Engineer: Which surface of the target does this nanobody cover?

Analyst: A mostly helical patch, plus an adjoining loop, on a helix-turn-helix domain-containing protein from Streptomyces. The structures and outcomes here all come from computational prediction of the interface, with nothing measured.

Engineer: The target sequence is: MSTRTYRLEDPGLLRRLMQRTGDGRAVSIRGLAEATGVHHSTIGHLLTGQQETASEDLAQAIADRVGVDLAILWIQDGRTARSLRRLVMTA

The starting nanobody is: QVQLQESGGGLVQAGESLRLSCAASGGTFSVNGMGWFRQAPGKEREFVASIILSSGSTYAMDFVKGRFTISRDNSKNTLYLQMNSLKPEDTAVYYCAASLDDEPPTEEWYYFYWGQGTQVTVSS

Numbering runs sequentially along each chain, with no antibody scheme. What touches what?

Analyst: The binder's CDR3 makes the contacts. Its L100 and D101 lie by the target's loop at S28, W109 and Y110 flank the target's I29, and F112 and Y113 meet the helix carrying Q19. Throughout, changes are to the binder and the residues they contact are the target's. The baseline is the best design so far.

Engineer: What does L100→Q + W109→D + F112→D + Y113→H do?

Analyst: It is predicted to destabilize the complex severely, leaving no reliable pose. W109 covered I29, S41, G44 and T48, while F112 lay against R15, M18, Q19, I29 and L47. Charged aspartates probably suit these largely nonpolar spots poorly, but the blame cannot be separated from the other changes.

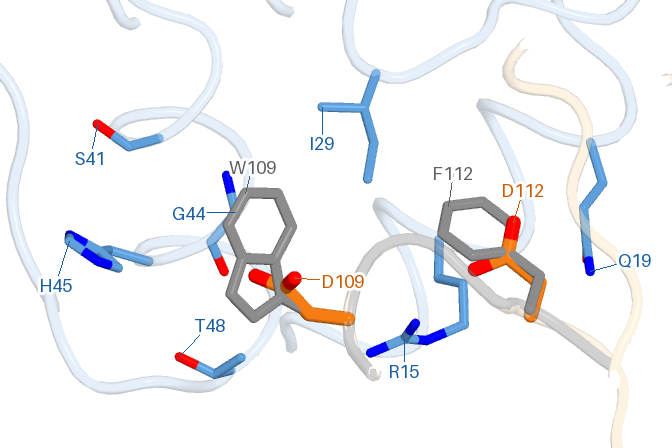
W109→D and F112→D overlaid on the baseline pose near I29, G44 and R15, with old side chains gray, new ones orange and target residues blue. Dashes in these pictures mark polar contacts in a single prediction; the text goes by what most predictions agree on, which may be fewer bonds.

Engineer: And P105→Y, in the middle of CDR3?

Analyst: That scores below the baseline. Proline had no consistent contact, and tyrosine only grazes I29. F112 gains a backbone hydrogen bond to Q19, but D101, W109 and Y110 lose packing against S28, S41 and R30, respectively. The bulky ring may unsettle its neighbors.

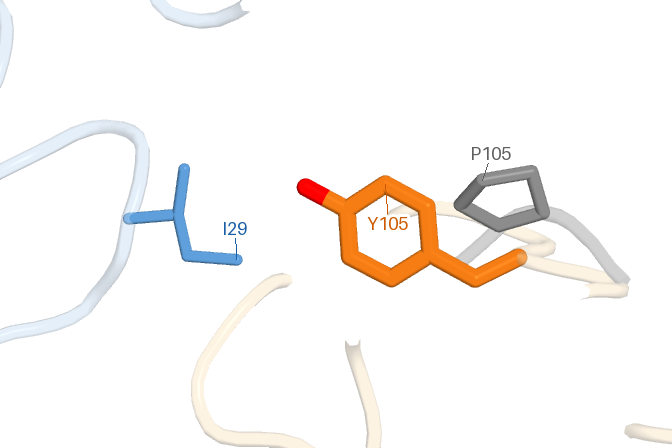
P105→Y near the target's I29, with the old binder overlaid on the new pose.

Engineer: How about D101→Q?

Analyst: Binding is predicted to weaken sharply, and the pose becomes uncertain. D101 hydrogen-bonds to S28 and to the backbone of I29 and R30. A short, negative side chain suits the exposed backbone amides at the start of a helix, and the longer, neutral glutamine probably cannot reproduce that fit.

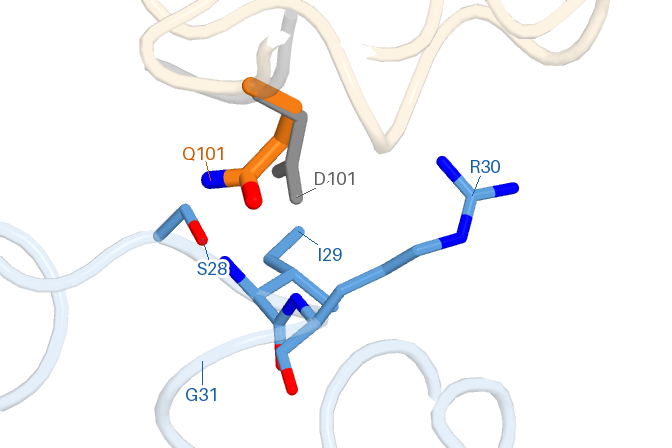
D101→Q overlaid on the baseline pose beside S28, I29 and R30.

Engineer: What about P104→I?

Analyst: Predicted binding is essentially unchanged. Neither side chain keeps in contact with the target, so the baseline stays.

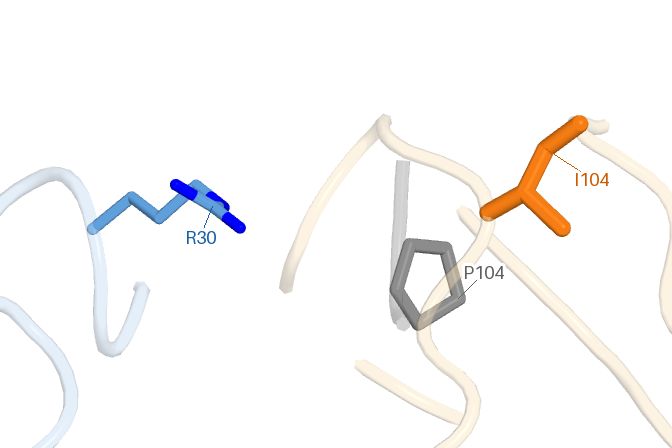
P104→I, shown with the target's R30.

Engineer: What happens with Y110→W?

Analyst: It is expected to enhance affinity, and becomes the baseline. Tryptophan still rests against I29, R30 and H40 but gives up tyrosine's hydrogen bond to H40. D101 gains a salt bridge with R30, while W109 loses S41. The broader ring and the new charge pair may outweigh those losses.

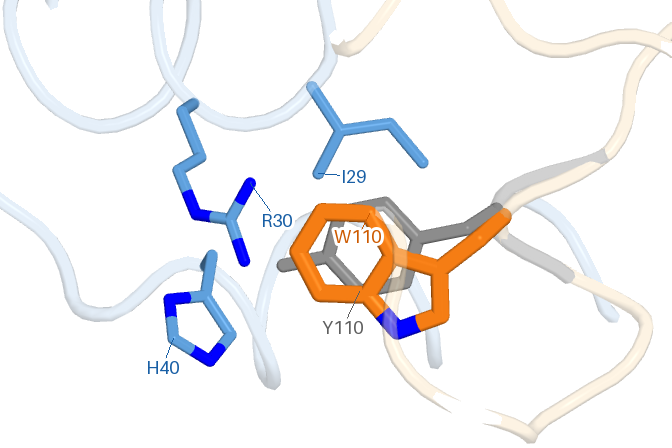
Y110→W beside I29, R30 and H40.

Engineer: Next door, W109→Y?

Analyst: This is predicted to stabilize the complex, so it is carried forward with W110. Tyrosine keeps I29, G44 and T48 but drops the contact that tryptophan has with H40 in the preceding design. F112 gains a backbone hydrogen bond to Q19, and L100 trades Q19 for A26. Perhaps the smaller ring lets the loop settle better.

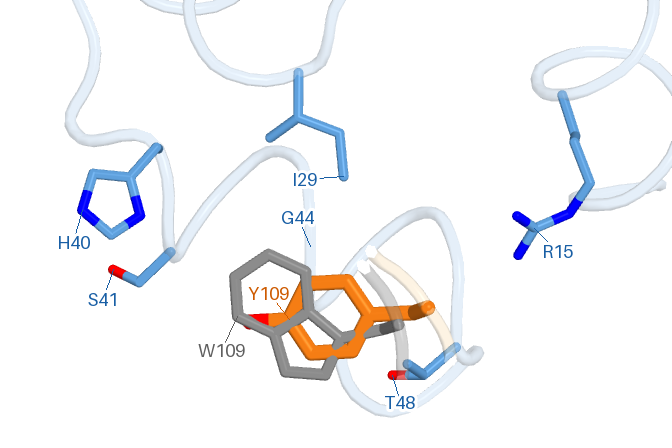
W109→Y among I29, H40, G44 and T48.

Engineer: And Y109→L?

Analyst: Leucine scores below tyrosine. It keeps I29, G44 and T48 and also reaches L47, but F112 loses L47. A branched side chain may compete with F112 there, so an extra contact need not be a gain.

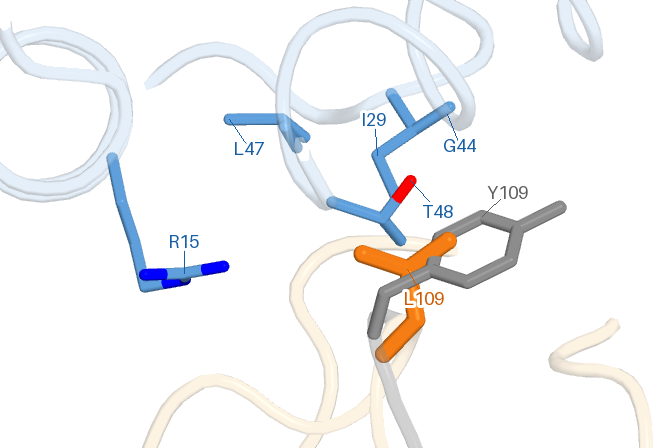
Y109→L near I29, G44, L47 and T48.

Engineer: What comes of L100→F + Y109→G + Y111→H + Y113→S?

Analyst: A large reduction in affinity is expected, with no dependable placement of the binder. Glycine removes the ring covering I29, G44 and T48, and serine removes the one against Q19. The residues beside S28 and R15 change too, so no single cause stands out.

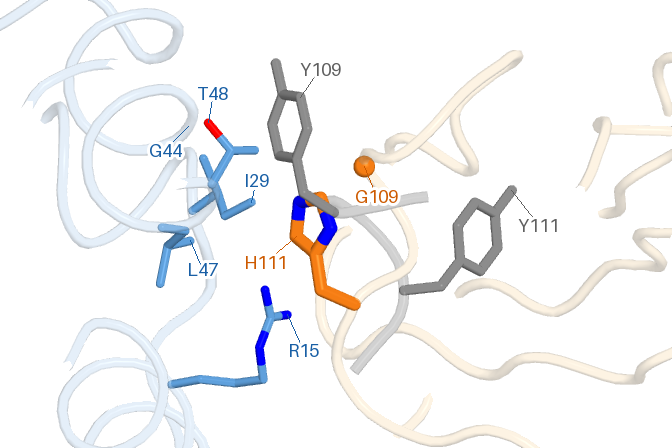
Y109→G and Y111→H overlaid on the baseline pose near R15, I29, G44 and T48.

Engineer: F112→Y adds just a hydroxyl. How does it fare?

Analyst: It is predicted to destabilize the complex greatly, and no convincing pose remains. Phenylalanine nestles among M18, I29, L47, R15 and Q19. That pocket may lack either room or a hydrogen-bond partner for the hydroxyl.

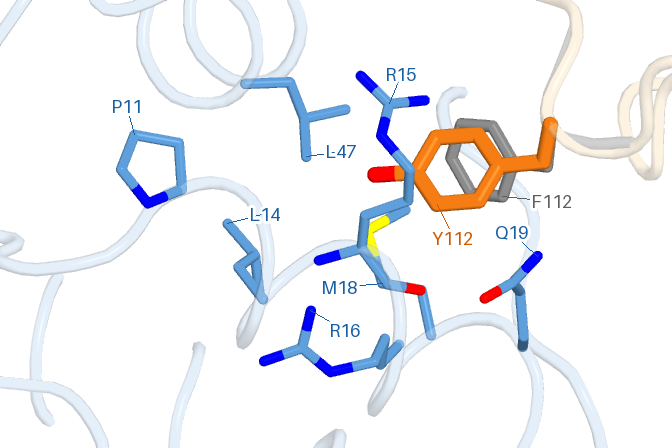
F112→Y overlaid on the baseline pose among R15, M18, Q19 and L47.

Engineer: And removing a hydroxyl, with Y109→F?

Analyst: That is predicted to weaken binding. Phenylalanine retains I29, G44 and T48 and even adds a backbone hydrogen bond to R15. The contacts do not explain why tyrosine is preferred.

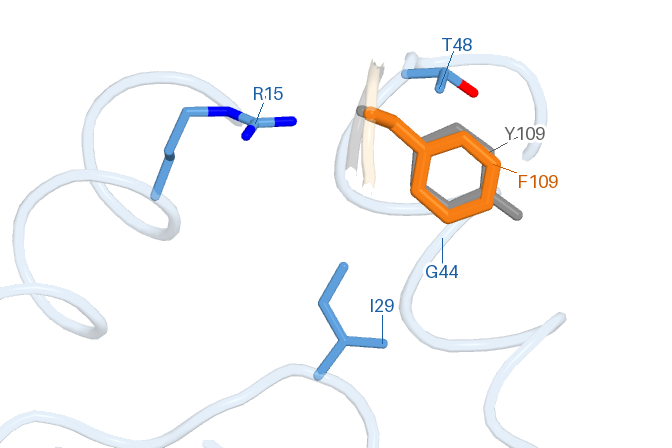
Y109→F with R15, I29, G44 and T48.

Engineer: What does L100→W give?

Analyst: It scores far below the baseline, without a trustworthy pose. Leucine lies against A26 and S28 in the target's loop. Tryptophan may be too bulky there, and could dislodge the adjacent D101.

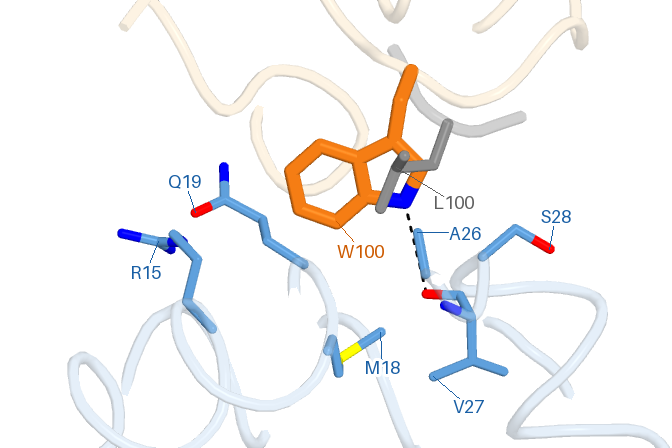
L100→W near Q19, A26 and S28.

Engineer: How about W110→S?

Analyst: It is expected to reduce affinity substantially. Serine only brushes I29 and R30 and no longer reaches H40, while D101 loses packing against S28 and I29. The ring seems both to cover this surface and to support the aspartate.

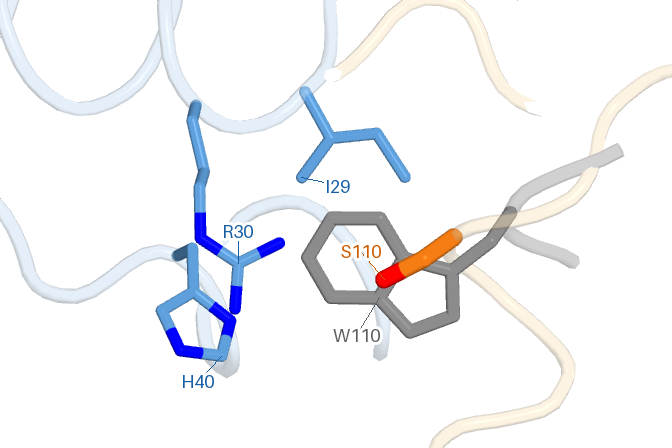
W110→S beside I29, R30 and H40.

Engineer: And Y111→R?

Analyst: Predicted binding weakens drastically, and the binder has no well-defined position. Y111 only skims R15, so lost contact hardly explains it. Arginine might be repelled by R15, or the tyrosine might help shape CDR3.

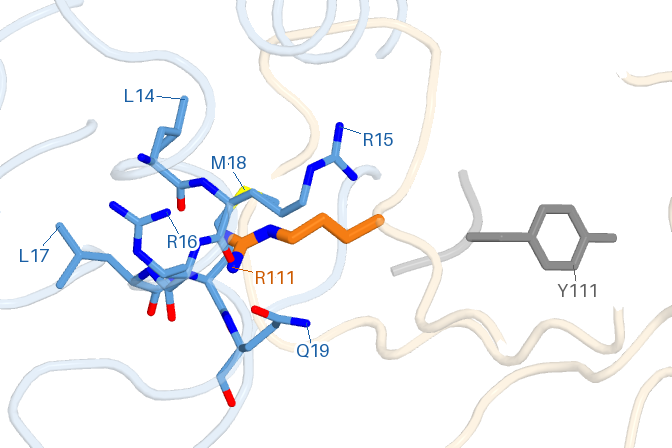
Y111→R overlaid on the baseline pose near R15, R16 and Q19.

Engineer: What about F112→N?

Analyst: The variant scores well below the baseline, by a wide margin. The backbone hydrogen bond to Q19 survives, but all the packing at this position, including M18, I29 and L47, disappears. Together with the tyrosine result, this suggests the pocket needs a nonpolar side chain that fits closely.

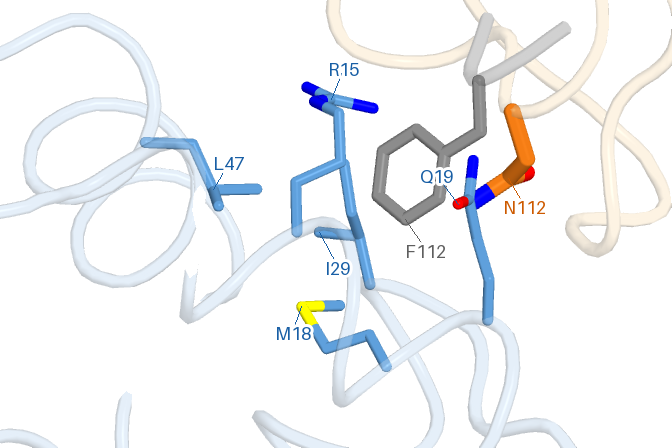
F112→N among R15, M18, Q19, I29 and L47.

Engineer: What happens with S30→M + E103→G + P105→S + W110→F?

Analyst: Together they are predicted to strengthen binding, and all are carried forward. The binder's M30, in CDR1, only grazes Q19 and A26. G103 loses glutamate's backbone hydrogen bond to the target's R30, but P104 gains one, and S105 also hydrogen-bonds to that arginine, which proline merely brushed. F110 keeps I29, R30 and H40.

Meanwhile Y109 leaves I29 and T48 to lie against H45 and hydrogen-bond to H40, and F112 loses its backbone bond to Q19. A more flexible loop may be settling around R30, but no change can be credited individually.

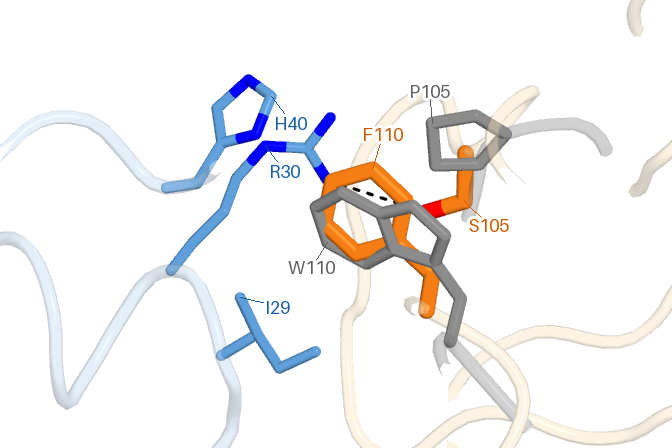
W110→F and P105→S beside the target's I29, R30 and H40.

Engineer: And L100→Q + Y109→N + F110→I + Y113→L?

Analyst: The complex is predicted to be much less stable, with no credible pose. The changes remove the rings that hydrogen-bond to H40 and Q19 and the one covering I29 and R30, and put a polar residue where leucine met S28. Losing so much aromatic surface is a plausible cause, though the contributions are inseparable.

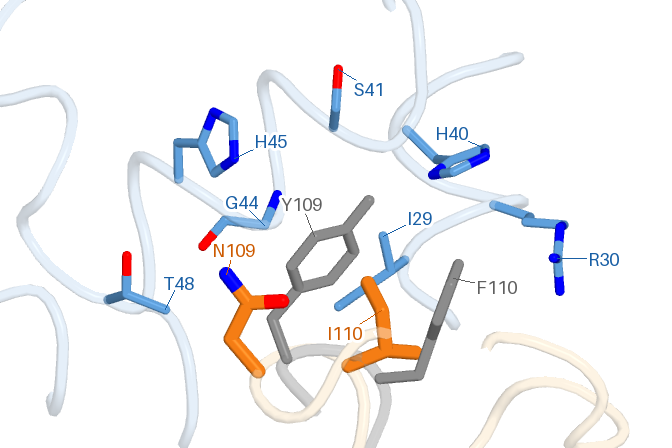
Y109→N and F110→I overlaid on the baseline pose near I29, R30, H40 and H45.

Engineer: Which design comes out best overall?

Analyst: The one that differs from the start by S30→M + E103→G + P105→S + W109→Y + Y110→F. It scores far above the starting nanobody, and its interface is predicted with confidence.

Its sequence is: QVQLQESGGGLVQAGESLRLSCAASGGTFMVNGMGWFRQAPGKEREFVASIILSSGSTYAMDFVKGRFTISRDNSKNTLYLQMNSLKPEDTAVYYCAASLDDGPSTEEYFYFYWGQGTQVTVSS

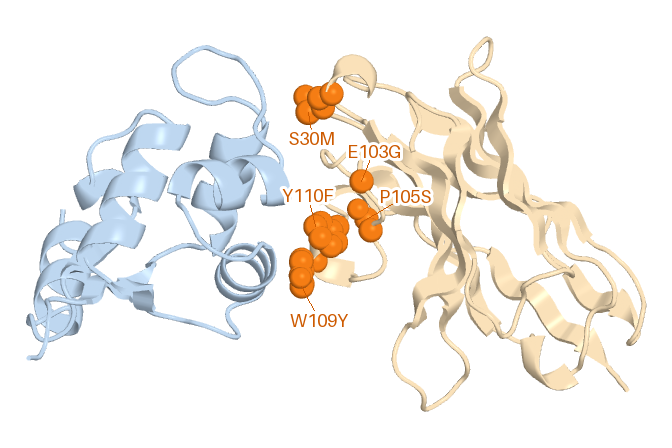
The whole final complex, with the target pale blue, the binder pale orange and the side chains that differ from the start as orange spheres.

Engineer: So what does this target want from a binder?

Analyst: The predictions favor a short acidic residue, D101, against the target's S28, I29 and R30, and phenylalanine at 112 in the pocket by M18 and L47. They favor an aromatic ring at 110 over I29, R30 and H40, and tyrosine at 109 along the helix carrying G44. The best design also keeps L100 by S28 and Y113 hydrogen-bonded to Q19, and it engages R30 through S105 and the P104 backbone, though those bonds are never tested alone.

They disfavor polar groups at 112, even an added hydroxyl, as well as glutamine at 101, tryptophan at 100, tyrosine at 105, leucine or phenylalanine at 109, a tiny side chain at 110 and arginine at 111.